The target was a VOC domain-containing protein.

Target sequence: MRIDLVTLVVADYDPAIDFFTEVLGFELVEDKPSLTNDGRPKRWVVVRPPGGGTGLLLARADGERQAAAVGDQTHGRVGFFLQVDDFDATYRRMVEAKVEFVKPPRTEPYGRVAVFRDLAGNPWDLLGPA

Starting minibinder sequence: SNLSPAEKKKVLKTAGYIKAKFASEKRKAKVGYRKMARVEGKDPAEMDAKYQEVKKKMDDLAAELDALVAKLV

All structures and binding effects described here came from computation, and none was measured.

The first round made the swap Lys21Thr in the binder's first helix, and the grip on the target was predicted to loosen. Lys21 had rested against target Pro33, whereas the threonine variant could not be placed on the target with confidence. A proline ring offers a small nonpolar surface that the methylene groups of lysine can cover, and threonine may have been too short to do the same. The starting design was kept.

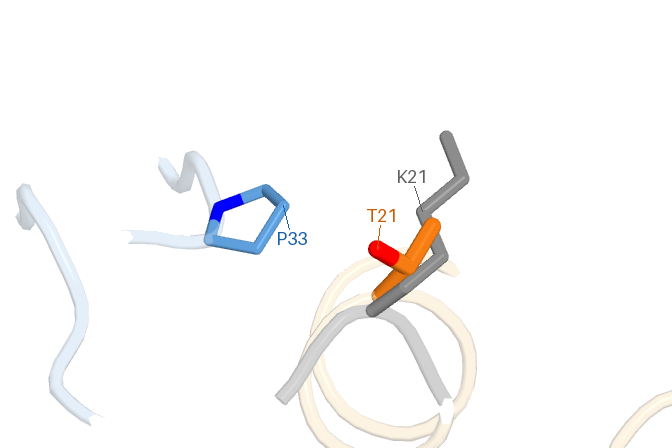
The Lys21Thr swap is shown beside target Pro33, with the old side chain in gray, the new one in orange and the target in blue. Each close-up shows one of several predicted models, with close polar atoms joined by dashes; a bond that most other predictions lack is treated as absent in the text.

The Lys13Leu variant, altered two turns earlier in the same helix, was predicted to be a worse binder than the starting design. Lys13 had lain against target Gly39, and no reliable bound arrangement emerged with leucine. Glycine has no side chain and leaves its polar backbone exposed, so in this design a flexible, charged neighbor may have suited it better than a branched hydrocarbon.

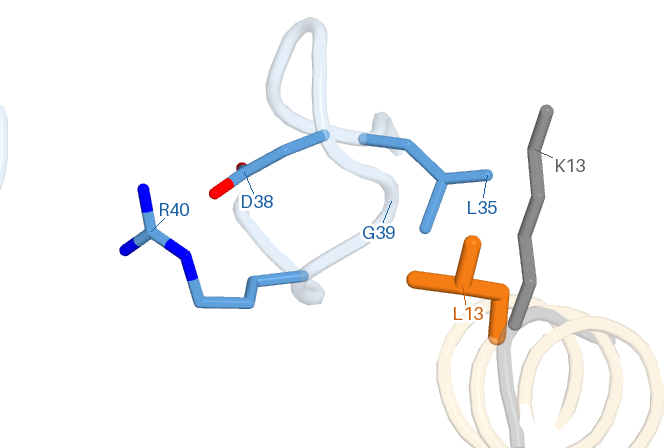
Lys13Leu is overlaid on the earlier design's pose, near target Leu35, Asp38, Gly39 and Arg40.

For Lys13Tyr, the predicted outcome was a loss of affinity relative to the starting design. The modelled complex was uncertain, so no replacement for the lysine's contact with target Gly39 could be identified. Tyrosine has a polar tip, but its rigid ring may have fitted this stretch of backbone less readily than lysine did.

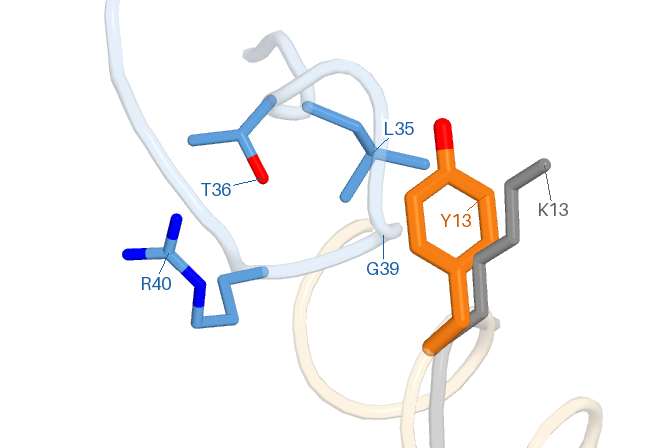
Lys13Tyr is overlaid on the earlier design's pose, with target Leu35, Thr36, Gly39 and Arg40.

The next round tested Lys30Asn, which according to the model likely diminished binding compared with the starting design. Binder Lys30, farther along the first helix, had formed a salt bridge with Asp18 on a target helix. The variant had no dependable placement, but asparagine is shorter and uncharged, and losing that charge pair was a plausible cause.

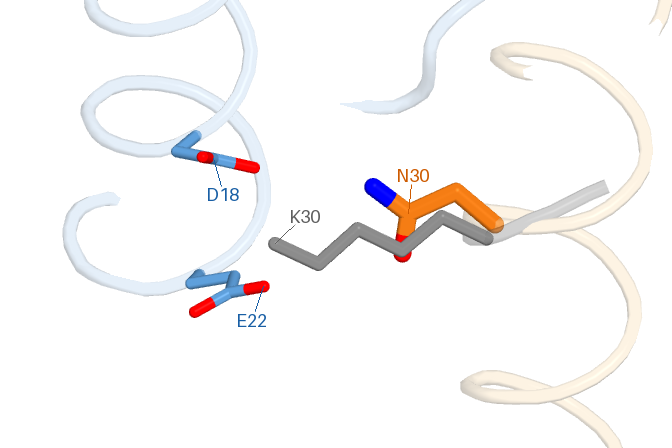
Lys30Asn is superimposed on the earlier design's pose, beside target Asp18 and Glu22.

Against the starting design, Lys13Ile likely lost on predicted binding. The model could not settle how this variant sat on the target. Like leucine and tyrosine, isoleucine removed a flexible, charged side chain from beside target Gly39. Together, these swaps suggested that lysine suited the position best among those tried while the rest of the starting sequence was in place.

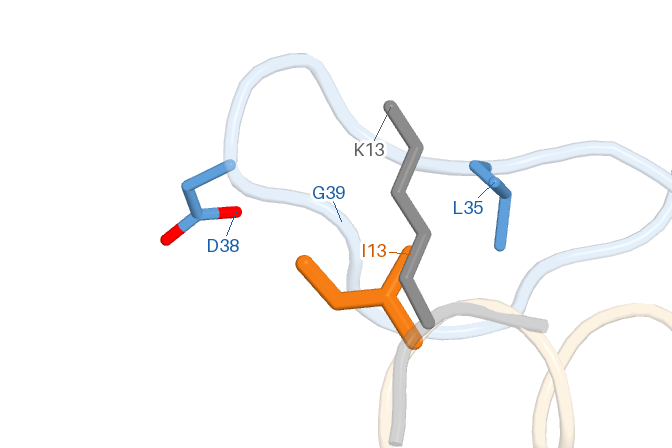
Lys13Ile is overlaid on the earlier design's pose, near target Leu35, Asp38 and Gly39.

In the calculations, Ala23Tyr was predicted to weaken binding relative to the starting design. Ala23, on the binder's first helix, had sat against Arg43 of a target strand. Tyrosine can stack on arginine when there is room, but no trustworthy complex was obtained here. The ring may have crowded a space that fitted a methyl group.

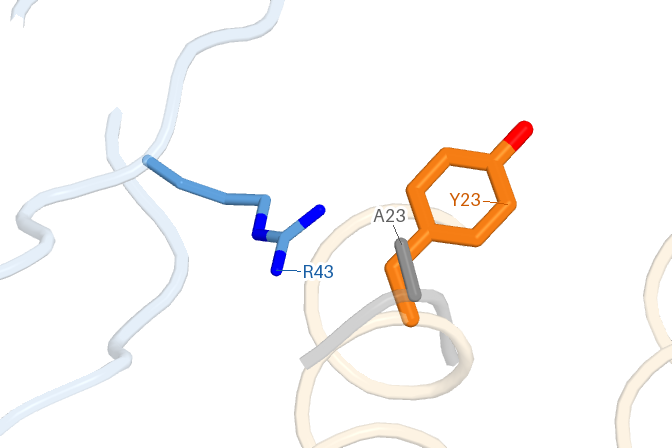
Ala23Tyr is superimposed on the earlier design's pose, next to target Arg43.

With Lys21Tyr, the binder's grip on the target was predicted to tighten. Tyr21 lay against target Pro33, as lysine had. Aromatic faces pair well with proline rings, and broader coverage of Pro33 would explain why tyrosine helped where the small threonine had hurt. Elsewhere, binder Lys13 gained a hydrogen bond to the backbone of target Asp38, and binder Ser24 came into contact with target Lys32. This variant replaced the starting sequence as the best design so far.

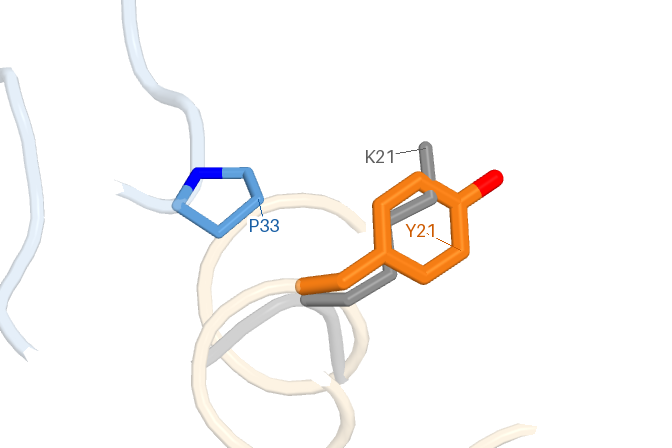
Lys21Tyr is shown with target Pro33.

The Lys28Arg variant, built on that design, was predicted to be a far worse binder than its parent. Lys28, in the first helix, had both leaned on target Asp31 and donated a hydrogen bond to its backbone. With arginine, the binding geometry became uncertain. Because the positive charge was preserved, the result pointed to shape: the broad guanidinium group may not have fitted where the compact amine met the target strand.

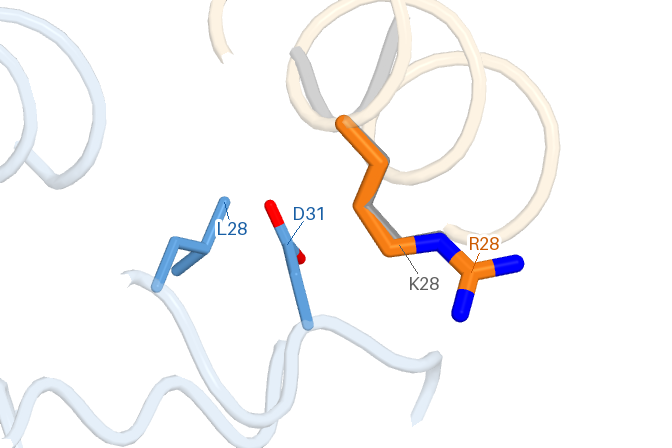
Lys28Arg is shown with target Leu28 and Asp31.

For Arg34Gly, the computed result was lower affinity than that of the best design so far. Arg34, late in the first helix, had made a salt bridge with target Glu22, while glycine kept no consistent contact with the target. The missing charge pair probably contributed, and the backbone flexibility of glycine may also have destabilized the helix.

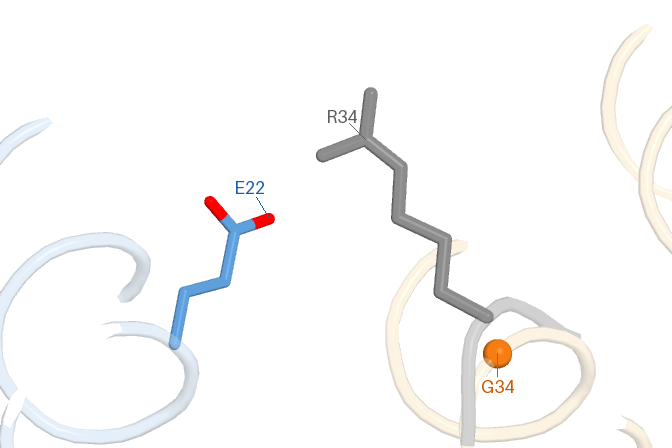
Arg34Gly is shown beside target Glu22.

According to the model, Arg27Gln likely enhanced binding, and by a large margin. Arg27, in the first helix, had contacted target Asp14 and Ile17 and formed salt bridges with Asp14 and Asp18. Glutamine stayed against Asp14 and Ile17 and made a hydrogen bond to Asp18 in place of the salt bridges. Meanwhile, binder Lys13 lost its hydrogen bond to target Asp38 and its packing against Gly39. These contacts alone did not explain so large a gain. One possibility was that the smaller amide fitted the site more comfortably while still offering Asp18 a polar partner. Gln27 was carried forward with Tyr21.

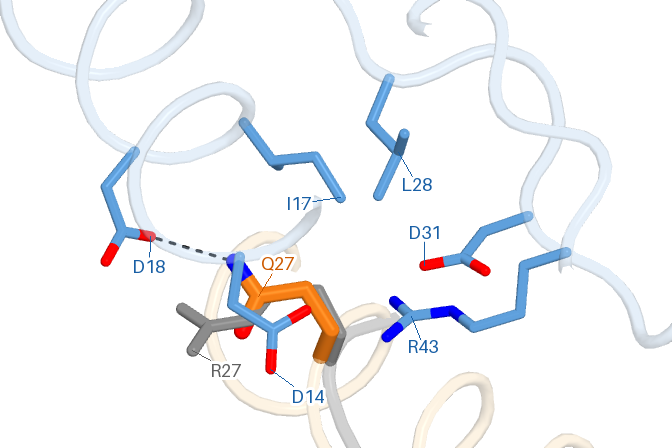
Arg27Gln is shown among target Asp14, Ile17, Asp18, Leu28, Asp31 and Arg43.

The following round returned to Lys13Leu, which likely won on predicted binding against the best design so far. In this background, Lys13 only grazed target Asp38, Gly39 and Pro41. Leucine settled against target Arg40, whose side chain has a hydrocarbon stretch suited to nonpolar contact. The same swap had been unfavorable before Tyr21 and Gln27 were present, which suggested that replacing the lysine paid off once it had little left to do at the interface. Leu13 was retained alongside those residues.

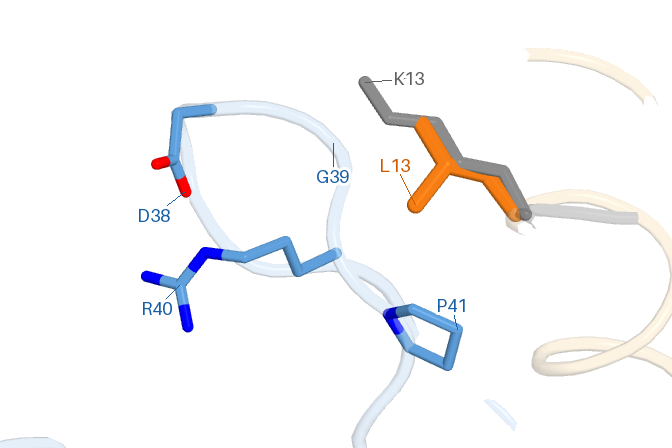
Lys13Leu is shown with target Asp38, Gly39, Arg40 and Pro41.

In the calculations, Arg34Lys was predicted to leave binding about unchanged. Lysine preserved the salt bridge that arginine had made with target Glu22 and also rested against that residue. Taken with the glycine result, this implied that either long, positively charged side chain could serve here. The best design so far kept Arg34.

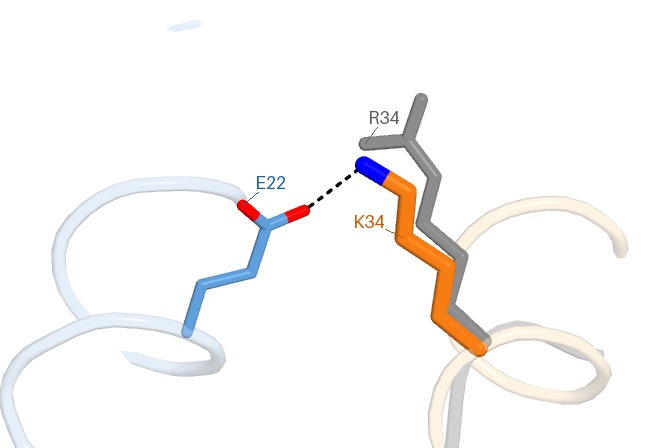
Arg34Lys is shown beside target Glu22.

The grip of the Lys35Ser variant was predicted to be far looser than that of the best design so far. Lys35, in the first helix, had only brushed target Glu27, and the serine variant could not be positioned reliably. So slight a contact did not account for the size of the loss. Longer-range attraction to the acidic target surface, or the greater helix preference of lysine, may have mattered.

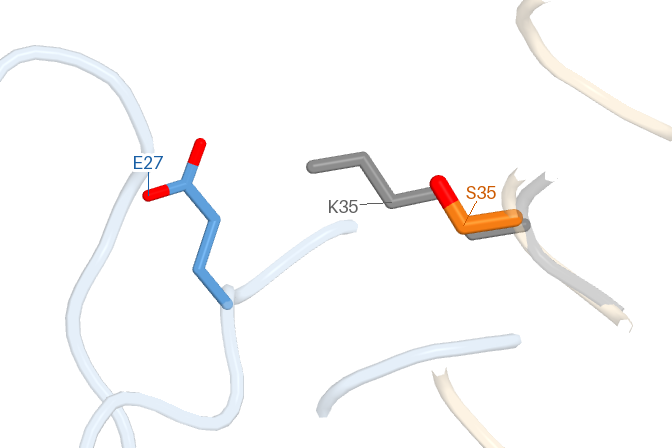
Lys35Ser is overlaid on the earlier design's pose, near target Glu27.

Gln27Arg, which restored the starting residue, gave a far worse predicted binder than the best design so far. Glutamine had touched target Asp14 and Ile17 and hydrogen-bonded to Asp18, whereas arginine now yielded no convincing complex. The preference for glutamine thus held with Leu13 present, even though the nearby aspartates might have seemed to call for a positive charge.

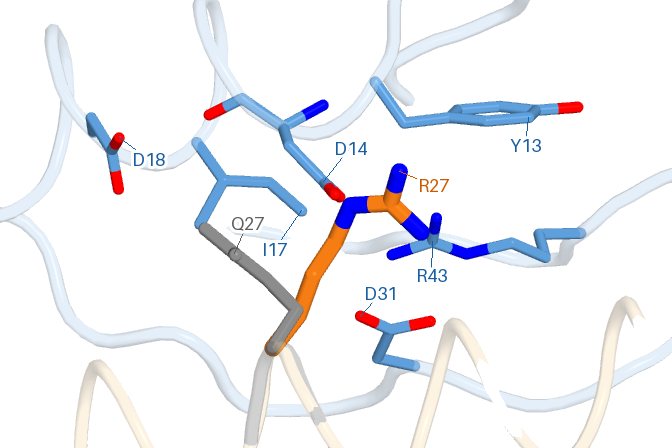
Gln27Arg is superimposed on the earlier design's pose, among target Tyr13, Asp14, Ile17, Asp18, Asp31 and Arg43.

For Lys30Thr, the prediction was a large drop in affinity from the best design so far. The swap removed the amine that had paired with target Asp18, and it left the bound arrangement in doubt. Threonine, like asparagine before it, is polar but short and neutral. Both results were consistent with a need for the reach and charge of lysine.

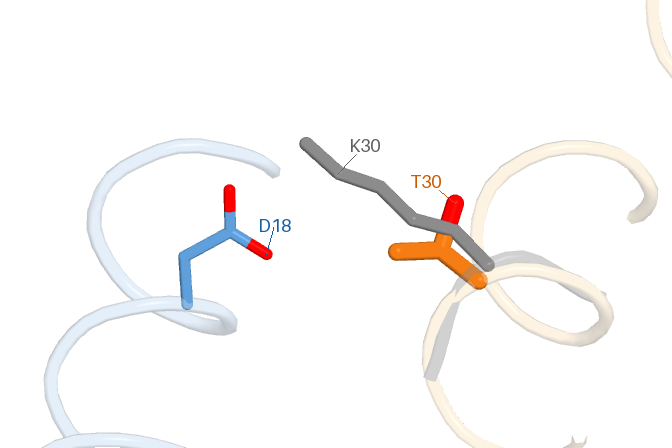
Lys30Thr is overlaid on the earlier design's pose, beside target Asp18.

The model indicated that Gln27Val likely diminished binding sharply relative to the best design so far. Its contacts could not be assigned with confidence. Valine might suit the nonpolar target Ile17, but it is shorter than glutamine and its side chain cannot hydrogen-bond to target Asp18. Being smaller than arginine was therefore apparently not enough, and the site seemed to favor intermediate length with a polar end.

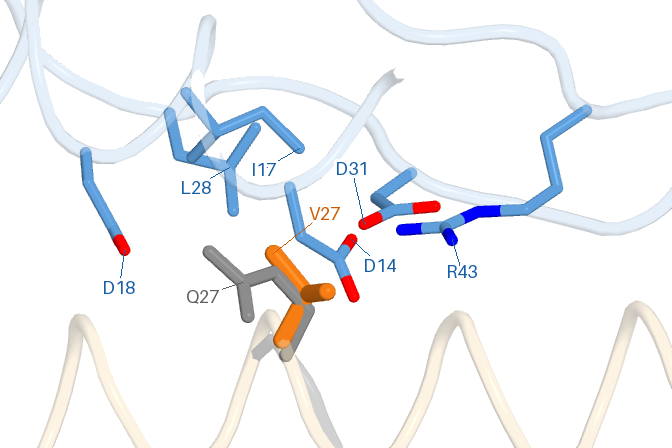
Gln27Val is superimposed on the earlier design's pose, among target Asp14, Ile17, Asp18, Leu28, Asp31 and Arg43.

Against the best design so far, Val31Met likely lost heavily on predicted binding. At this first-helix position, methionine touched target Thr21 and Leu28, just as valine had. Binder Lys30 gained a salt bridge with target Glu22, but binder Lys28 lost both its packing against target Asp31 and its hydrogen bond to that residue's backbone. The longer side chain may have acted as a wedge, shifting the helix away from the target strand at a cost that the new salt bridge did not repay.

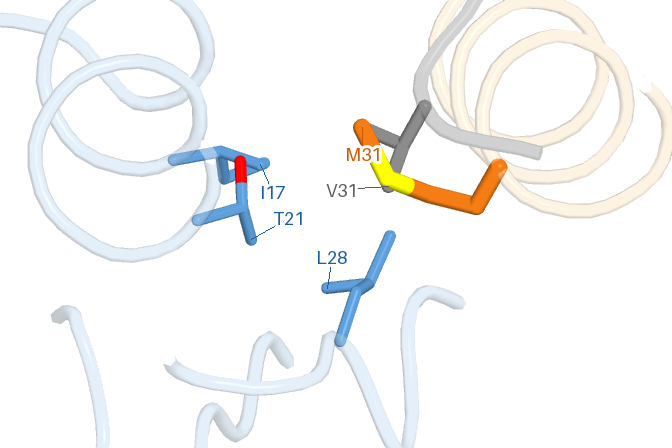
Val31Met is shown with target Ile17, Thr21 and Leu28.

In the calculations, Tyr17Gln was predicted to weaken binding greatly compared with the best design so far. Tyr17, in the first helix, had spread across target Pro33, Ser34 and Leu35, while glutamine reached only Leu35. Binder Ser24 also lost its contact with target Lys32. The broad aromatic ring probably covered this strand in a way that a narrow, polar side chain could not.

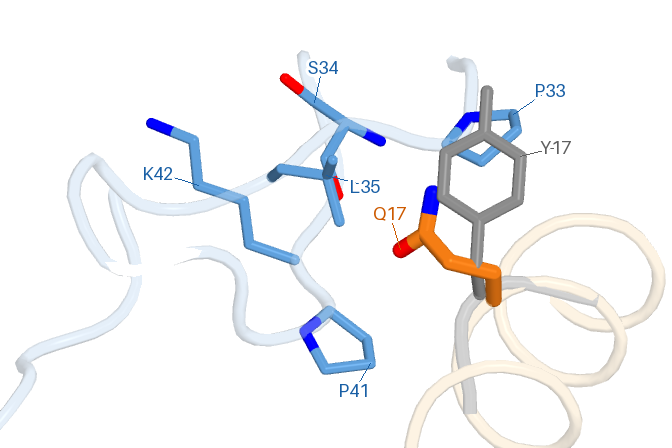
Tyr17Gln is shown with target Pro33, Ser34, Leu35, Pro41 and Lys42.

The best design overall carried Lys13Leu, Lys21Tyr and Arg27Gln. It was predicted to bind far better than the starting design, and its interface was modelled with confidence.

Final sequence: SNLSPAEKKKVLLTAGYIKAYFASEKQKAKVGYRKMARVEGKDPAEMDAKYQEVKKKMDDLAAELDALVAKLV

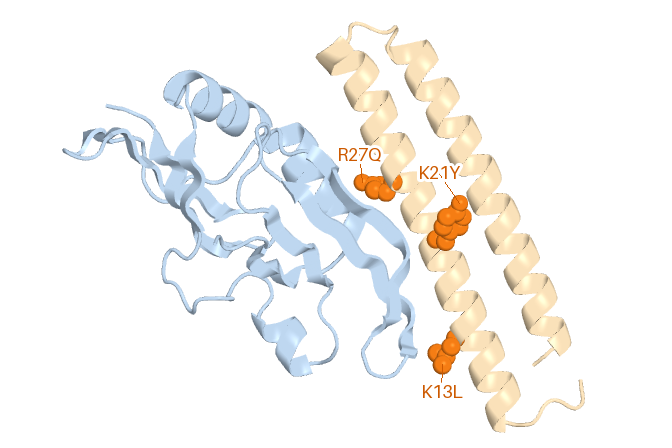
The whole final complex is shown with the target in pale blue, the binder in pale orange and the side chains that differ from the start as orange spheres.

Overall, the predictions favored a binder in which one helix engaged both the strands and a helix of the target. Along the strands, they favored aromatic rings at binder positions 17 and 21, both against target Pro33, and lysine at position 28 to meet the backbone of target Asp31. Leucine at position 13, against target Arg40, helped only in the design that already had Tyr21 and Gln27. Small binder residues lay between these: Ala20 against target Pro33, Ala23 against Arg43, and Ser24 hydrogen-bonded to Asp31 and Arg43, although positions 20 and 24 were not varied.

Toward the target helix, the predictions favored neutral glutamine at binder position 27, lysine at 30 for target Asp18, compact valine at 31 against target Thr21 and Leu28, and arginine or lysine at 34 for target Glu22. Binder Lys35 was also worth keeping despite its marginal contact. The predictions disfavored added bulk at positions 23, 28 and 31, loss of the ring at 17, short neutral residues at 21, 30, 34 and 35, and either arginine or valine at 27. On this acidic surface, positive charge appeared useful only where the side chain carrying it also fitted.